Designing a minibinder against the flagellar protein FlgN

The site on FlgN, a flagellar protein from Eubacteriales, poses a mixed chemical problem. Its helices expose leucines, isoleucines and a phenylalanine among many lysines and acidic residues, so a binder has to cover greasy patches without stranding a charge or setting like charges together.

The target sequence is: MDNKQYISLLCEKREILNDILKYTKSKTFEKSEDEAERIEYYLNNRQKLFDKLIILDNKLKNIKFNDIDNMEVKSIIKENDVLIEDIIKLDEKNKKIIDSILNLLKVNIKSVKSMSKVNNSYLGTYQNVINGSLFDSSR

The starting helical minibinder is: MSEEARAEAFEILYKIQRKVKEGKPITEEELEALEEAFTIIDQYIDISFEEYNKFLDFSEGKKKRFSDFLQ

All structures and effects here come from computer prediction, and none is confirmed by experiment. Mutations are always in the binder, and each variant is compared with the template, meaning the best design so far.

Phe10Leu + Glu51Gln is predicted to weaken binding sharply. Leu10 still lies against target Glu40, while Gln51 gains a hydrogen bond to target Gln47 and contact with Phe50. The contacts don't explain the drop, though leucine may cover less surface than the ring.

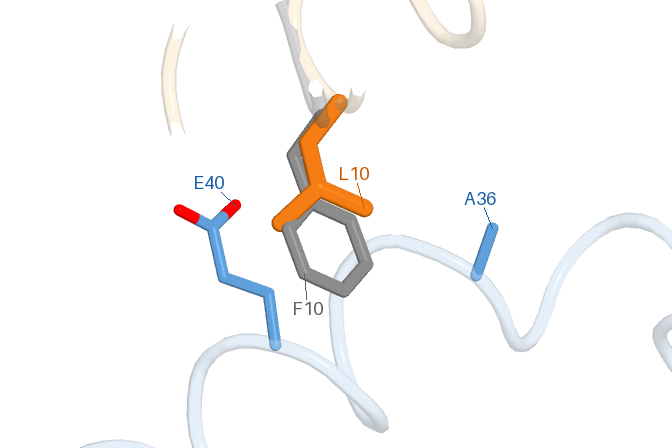
Phe10Leu near target Ala36 and Glu40, with the old side chain gray, the new one orange and target residues blue. The close-ups each come from a single predicted structure, whose polar contacts are dashed; a bond that most other predictions lack is treated as absent in the text.

Phe10Met + Tyr44Lys is also predicted to weaken binding. Met10 keeps the contact with target Glu40, but Lys44 gives up the tyrosine's packing and hydrogen bonds at target Leu43 and Asn44. Binder Arg6 moves in on that region, apparently without making up the difference.

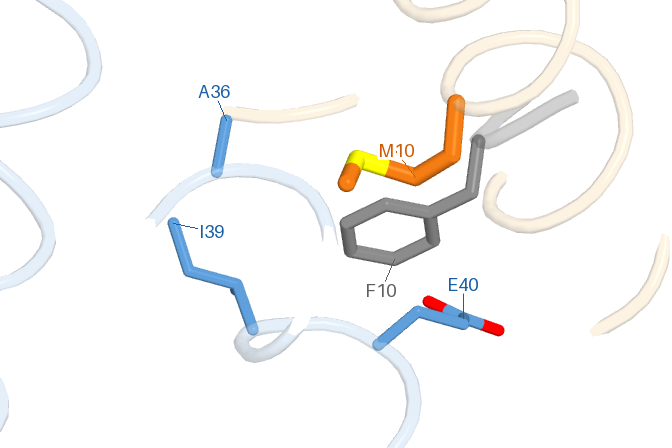
Phe10Met near target Ala36, Ile39 and Glu40.

Val20Ala + Glu35Asp is predicted to strengthen binding. Ala20 still reaches target Val112. Where Glu35 only grazed target Lys113, the shorter Asp35 forms a salt bridge with Lys110, a plausible source of the gain even though binder Asp42 loses its bridge to target Lys106. Both mutations enter the template.

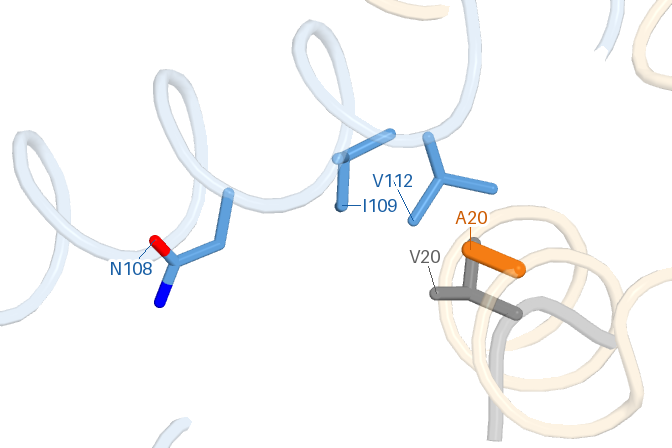
Val20Ala near target Asn108, Ile109 and Val112.

Tyr52His + Gly61His leaves predicted binding about the same, so the template stays. His52 keeps the tyrosine's contacts with target Gln47 and Phe50, adding a hydrogen bond to Gln47 and contact with Arg46. A smaller polar ring seems acceptable here. Loop position 61 stays off the target.

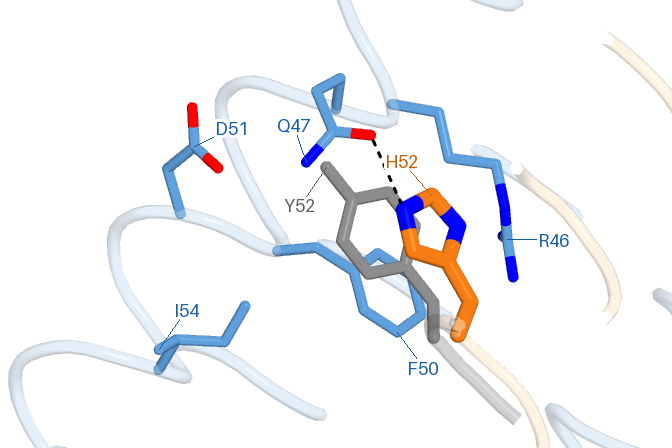
Tyr52His near target Arg46, Gln47, Phe50, Asp51 and Ile54.

With Leu56Tyr + Ser59His, binding is predicted to weaken. Leu56 sits among target Phe50, Ile84 and Ile88, whereas Tyr56 holds only Ile88. The binder repositions, and His59 meets target Ile84. A branched aliphatic side chain probably fits this hydrophobic patch better than a long, flat phenol.

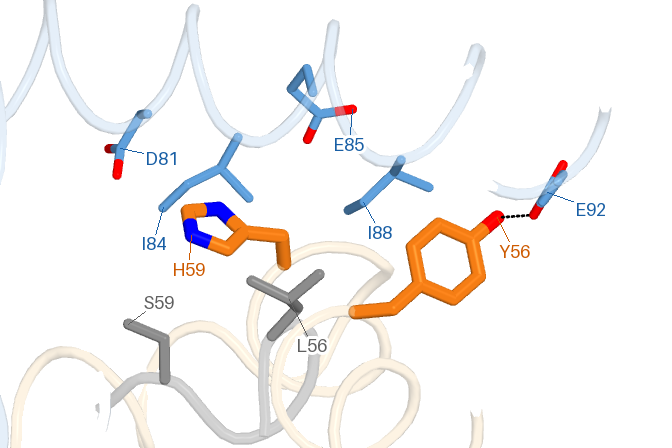
Leu56Tyr and Ser59His near target Ile84 and Ile88, with the old binder laid onto the new pose.

Phe55Asn + Lys64Met is predicted to weaken binding. Phe55 rests against target Ile54, which the small, polar Asn55 hardly reaches. Position 64 is in a loop and makes no lasting contact either way, so lost hydrophobic cover is the likelier cause.

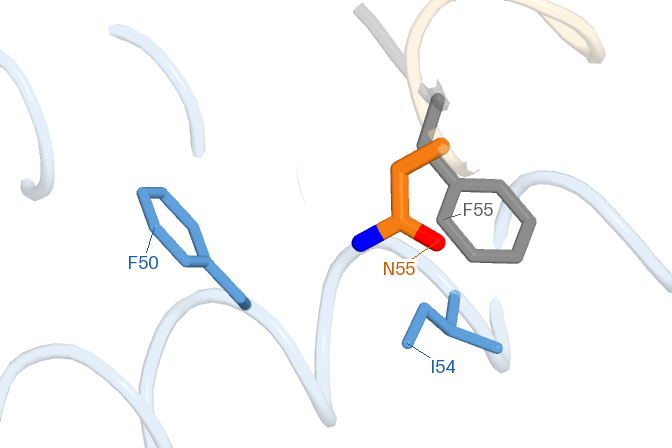
Phe55Asn near target Phe50 and Ile54.

Phe38Arg + Tyr44Ile is predicted to weaken binding greatly. Arg38 keeps target Leu102 and hydrogen bonds to Asn103, but loses the ring's contact with Lys106, whose positive charge may repel it. Ile44 only brushes target Leu43 and cannot make the tyrosine's hydrogen bonds. Either loss could matter.

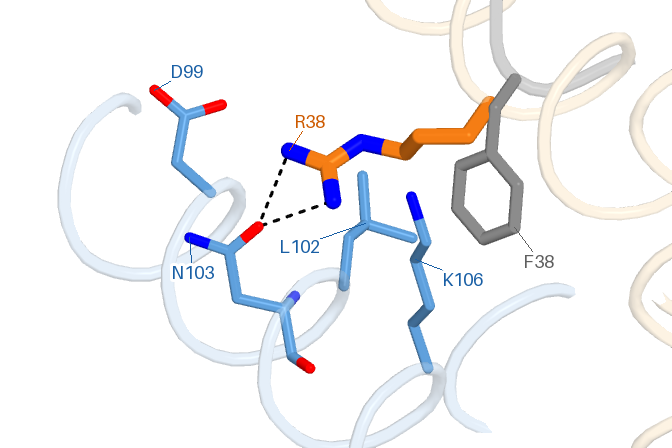
Phe38Arg near target Asp99, Leu102, Asn103 and Lys106.

Phe49Tyr + Arg65Asp makes little difference to predicted binding and is not kept. Tyr49 remains among target Arg46, Asp91 and Lys95 but loses Leu43, while Asp65 in the loop just grazes target Ile77. The charged surroundings may help accommodate the added hydroxyl.

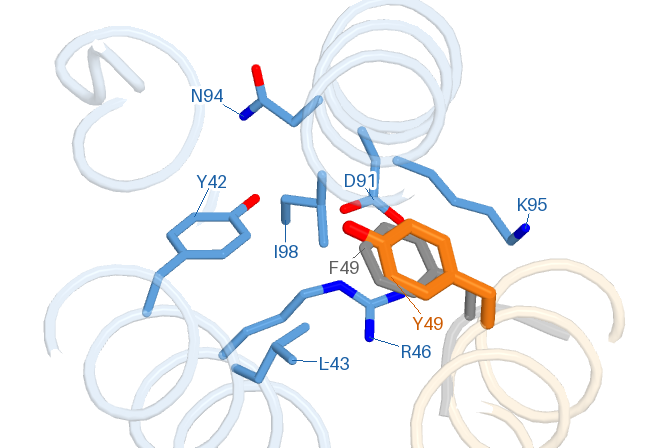
Phe49Tyr near target Leu43, Arg46, Asp91 and Lys95.

For Ile45Phe + Leu56Met, the prediction is much weaker binding. Phe45 adds target Ile98 to the isoleucine's contacts with Leu43 and Lys95, but Met56 leaves the target's Phe50, Ile84 and Ile88 patch for Asp57. The binder shifts, losing contact with target Leu105 and the salt bridge from its own Asp46 to target Lys95. Extra bulk at 45 or a poorer fit at 56 could be responsible.

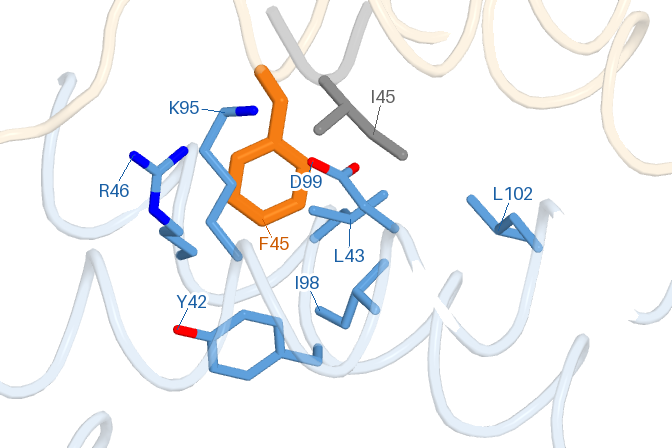
Ile45Phe near target Leu43, Lys95 and Ile98.

Lys21Arg + Glu60Asn + Phe66Tyr is predicted to strengthen binding. Arg21 keeps the hydrogen bond to the backbone of target Glu33 and now also lies against that residue. Asn60 meets target Ile84, where Glu60 had no stable partner, and Tyr66 skims target Tyr6 and Lys61. Removing a negative charge near target Asp81 and Glu85 may help, though the binder also shifts and no mutation is tested alone. All three join the template.

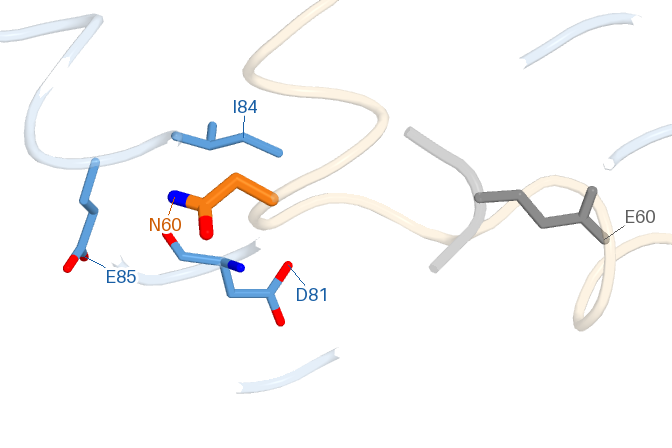
Glu60Asn near target Asp81, Ile84 and Glu85, with the old binder laid onto the new pose.

Phe10Leu + Asp35Ala is predicted to weaken binding severely. Leu10 again stays against target Glu40, but Ala35 cannot bridge to target Lys110. The binder moves, and its first helix lets go of target Leu105 and Glu33. The missing salt bridge is a reasonable suspect, but so is Leu10, which appears in an earlier steep drop.

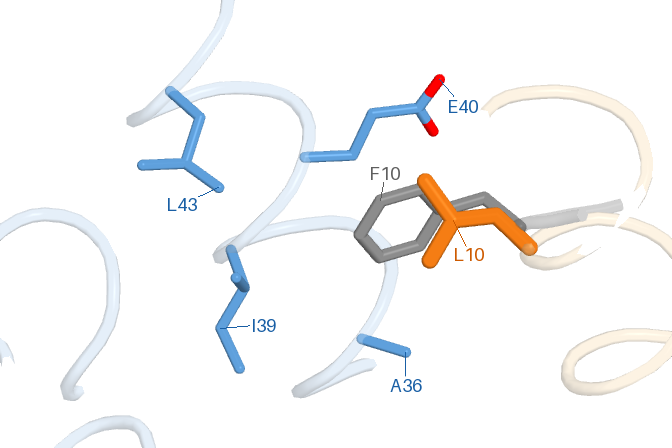
Phe10Leu near target Ala36, Ile39, Glu40 and Leu43.

Binding is predicted to weaken with Phe49Tyr + Tyr52Gln. Tyr49 keeps target Asp91 and Lys95 but loses Leu43 and Arg46. Gln52 hydrogen bonds to target Arg46 and Gln47 and keeps Phe50, giving up Asp51 and Ile54. The binder shifts, and its Ser48 loses a hydrogen bond to target Arg46. Since Tyr49 was tolerated earlier, the cost may come from changing neighboring rings together.

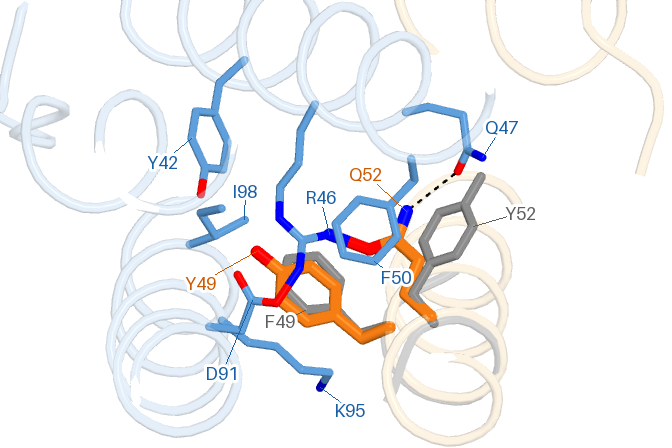
Phe49Tyr and Tyr52Gln near target Arg46, Gln47, Phe50, Asp91 and Lys95.

Phe38Leu + Asp57Ala is predicted to weaken binding. Leu38 keeps target Lys106 but trades Leu102 for Leu105 and Ile109, while binder Leu13 and Gln17 lose Leu105. Position 57 only skims target Ile88 either way. Hydrophobicity alone seems insufficient at 38, where the ring's shape may matter.

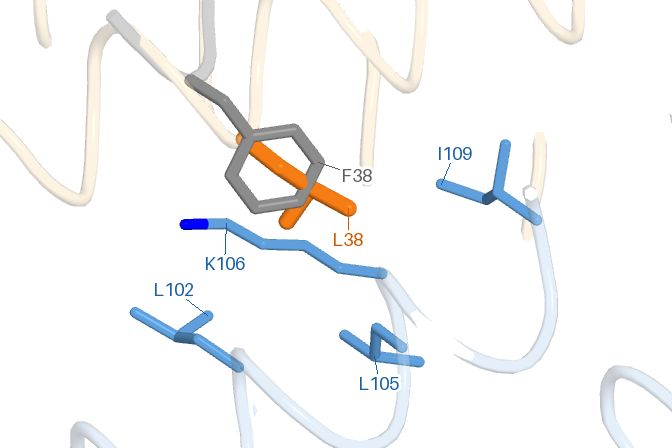
Phe38Leu near target Leu102, Leu105, Lys106 and Ile109.

Asp35Glu + Arg65Leu + Phe69Leu is expected to weaken binding. Glu35 preserves the salt bridge to target Lys110, and neither new leucine engages the target, Phe69 having only grazed its Lys61. Binder Leu13 and Gln17 again lose target Leu105. The longer acid may seat the helices differently, but the contacts give no clear cause.

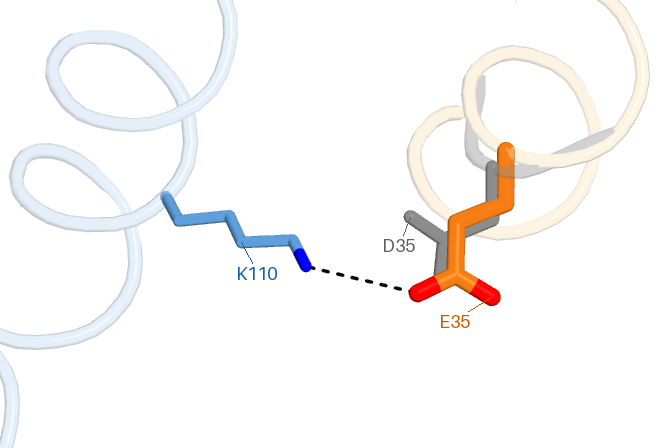
Asp35Glu near target Lys110.

Tyr14Asp + Leu31Glu is predicted to weaken binding. Tyr14 covers target Ala36 and Glu37 and hydrogen bonds to Glu40, whereas Asp14 puts a negative charge beside Glu37. Glu31 bridges to target Lys113, but binder Glu28 loses that same partner as the binder shifts. Repulsion in an acidic patch is a likely contributor.

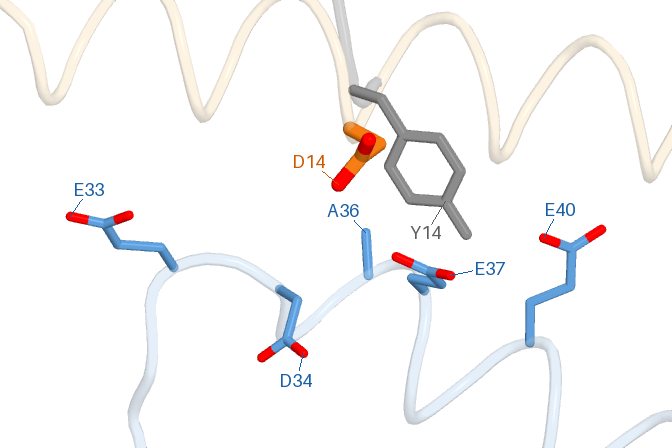
Tyr14Asp near target Ala36, Glu37 and Glu40.

Tyr14Ala + Asn53Lys is predicted to strengthen binding. Ala14 keeps only target Glu37, and binder Arg21 leaves target Glu33 for a salt bridge with Asp34. Lys53 lies along target Ile88 and Glu92, which the asparagine scarcely reached, and its long chain and positive tip suit such a pair. The tyrosine appears dispensable, suggesting that charge was the bigger problem with Asp14. Both mutations pass into the template.

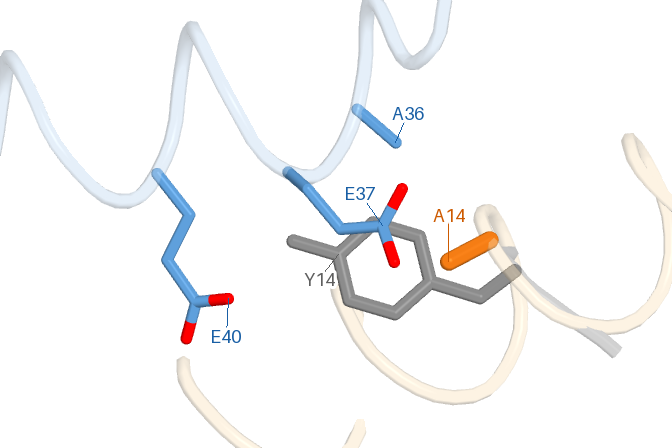
Tyr14Ala near target Ala36, Glu37 and Glu40.

Ala7Ser + Tyr52Gln leaves predicted binding essentially unchanged and is not adopted. Position 7 stays at the fringe of target Glu40. Gln52 keeps the tyrosine's hydrogen bond to target Gln47 and contact with Phe50, and adds a hydrogen bond to Arg46. With Phe49 in place on this template, position 52 does not seem to need a ring.

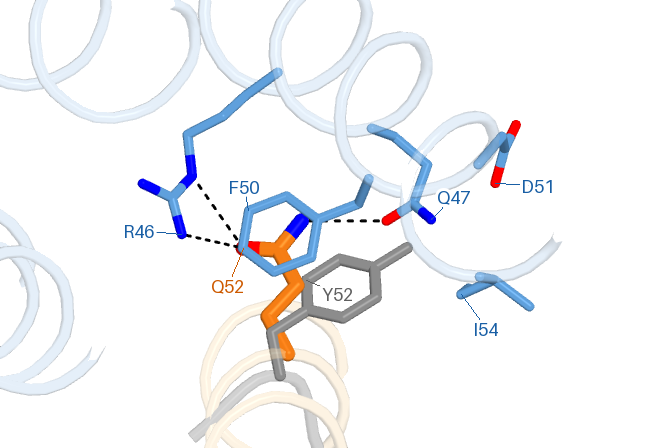
Tyr52Gln near target Arg46, Gln47 and Phe50.

Asp46Pro + Phe49Tyr + Asn60Ser is predicted to weaken binding drastically. No reliable complex emerges, so the new contacts are unknown. In the template, Asp46 bridges to target Lys95, Phe49 nestles beside it, and Asn60 touches target Asp81 and Ile84. Proline is the leading suspect, since it removes the charge and tends to disrupt a helix.

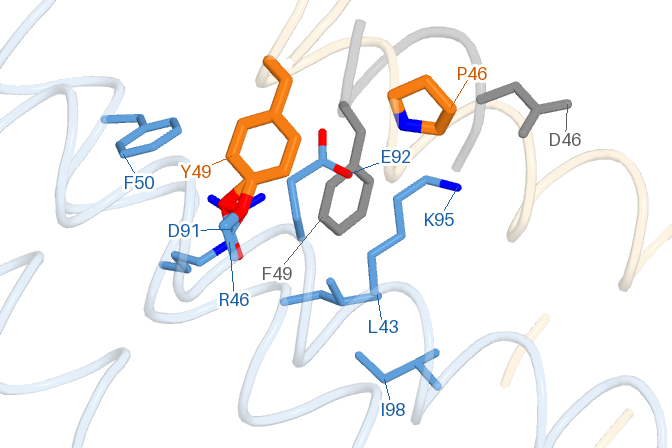
Phe49Tyr and Asp46Pro near target Leu43, Arg46, Asp91 and Lys95.

Leu13Ser + Phe49Asp is predicted to weaken binding heavily, again leaving the binder's placement uncertain. Leu13 normally covers target Ala36 and Leu105, and Phe49 sits among target Leu43, Arg46, Asp91 and Lys95. Small polar replacements probably strip hydrophobic packing from both helices, and Asp49 may also repel target Asp91.

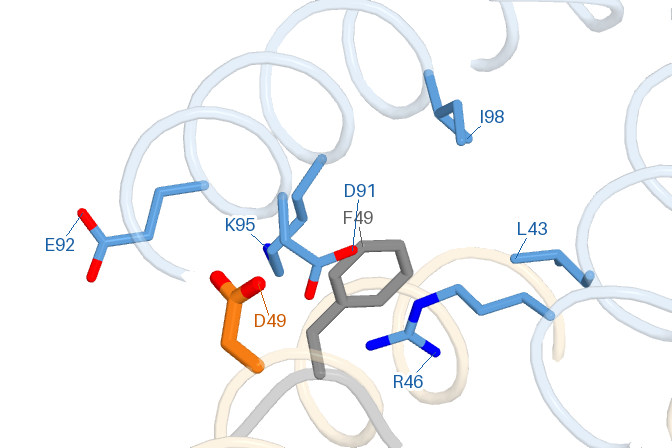
Phe49Asp near target Leu43, Arg46, Asp91 and Lys95, with the variant laid onto the earlier design's pose.

The best design carries Tyr14Ala + Val20Ala + Lys21Arg + Glu35Asp + Asn53Lys + Glu60Asn + Phe66Tyr. It is predicted to bind far more strongly than the start, with a confidently modelled interface.

Its sequence is: MSEEARAEAFEILAKIQRKAREGKPITEEELEALDEAFTIIDQYIDISFEEYKKFLDFSNGKKKRYSDFLQ

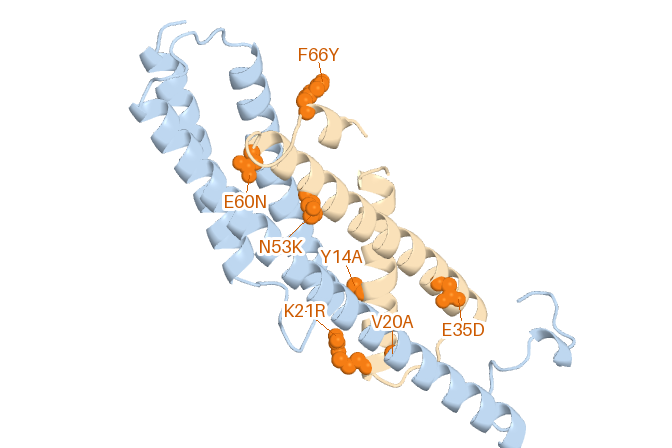
The whole final complex, with the target pale blue, the binder pale orange and side chains that differ from the start as orange spheres.

The predictions favor keeping the binder's hydrophobic spine, although mutations always come in groups and individual roles are inferred. That means aromatic rings at Phe10 (against target Ile39, Glu40 and Leu43), Phe38 (Leu102 and Lys106), Tyr44 (Leu43), Phe49 (Leu43, Arg46, Asp91 and Lys95) and Phe55 (Leu53 and Ile54). It also means branched aliphatic side chains at Leu13 (target Ala36 and Leu105), Ile45 (Leu43 and Lys95) and Leu56 (Phe50, Ile84 and Ile88).

Around that spine, they favor matching the local charge: binder Asp35, Asp42 and Asp46 opposite target Lys110, Lys106 and Lys95, Arg21 opposite target Asp34, Lys53 beside target Glu92, and neutral Asn60 near target Asp81. Alanine suffices at binder positions 14 and 20, and 52 can accept histidine or glutamine. The predictions argue against acids facing the target's acidic residues, proline within the long helix, and changing the size or shape of spine residues, even when the replacement is still hydrophobic.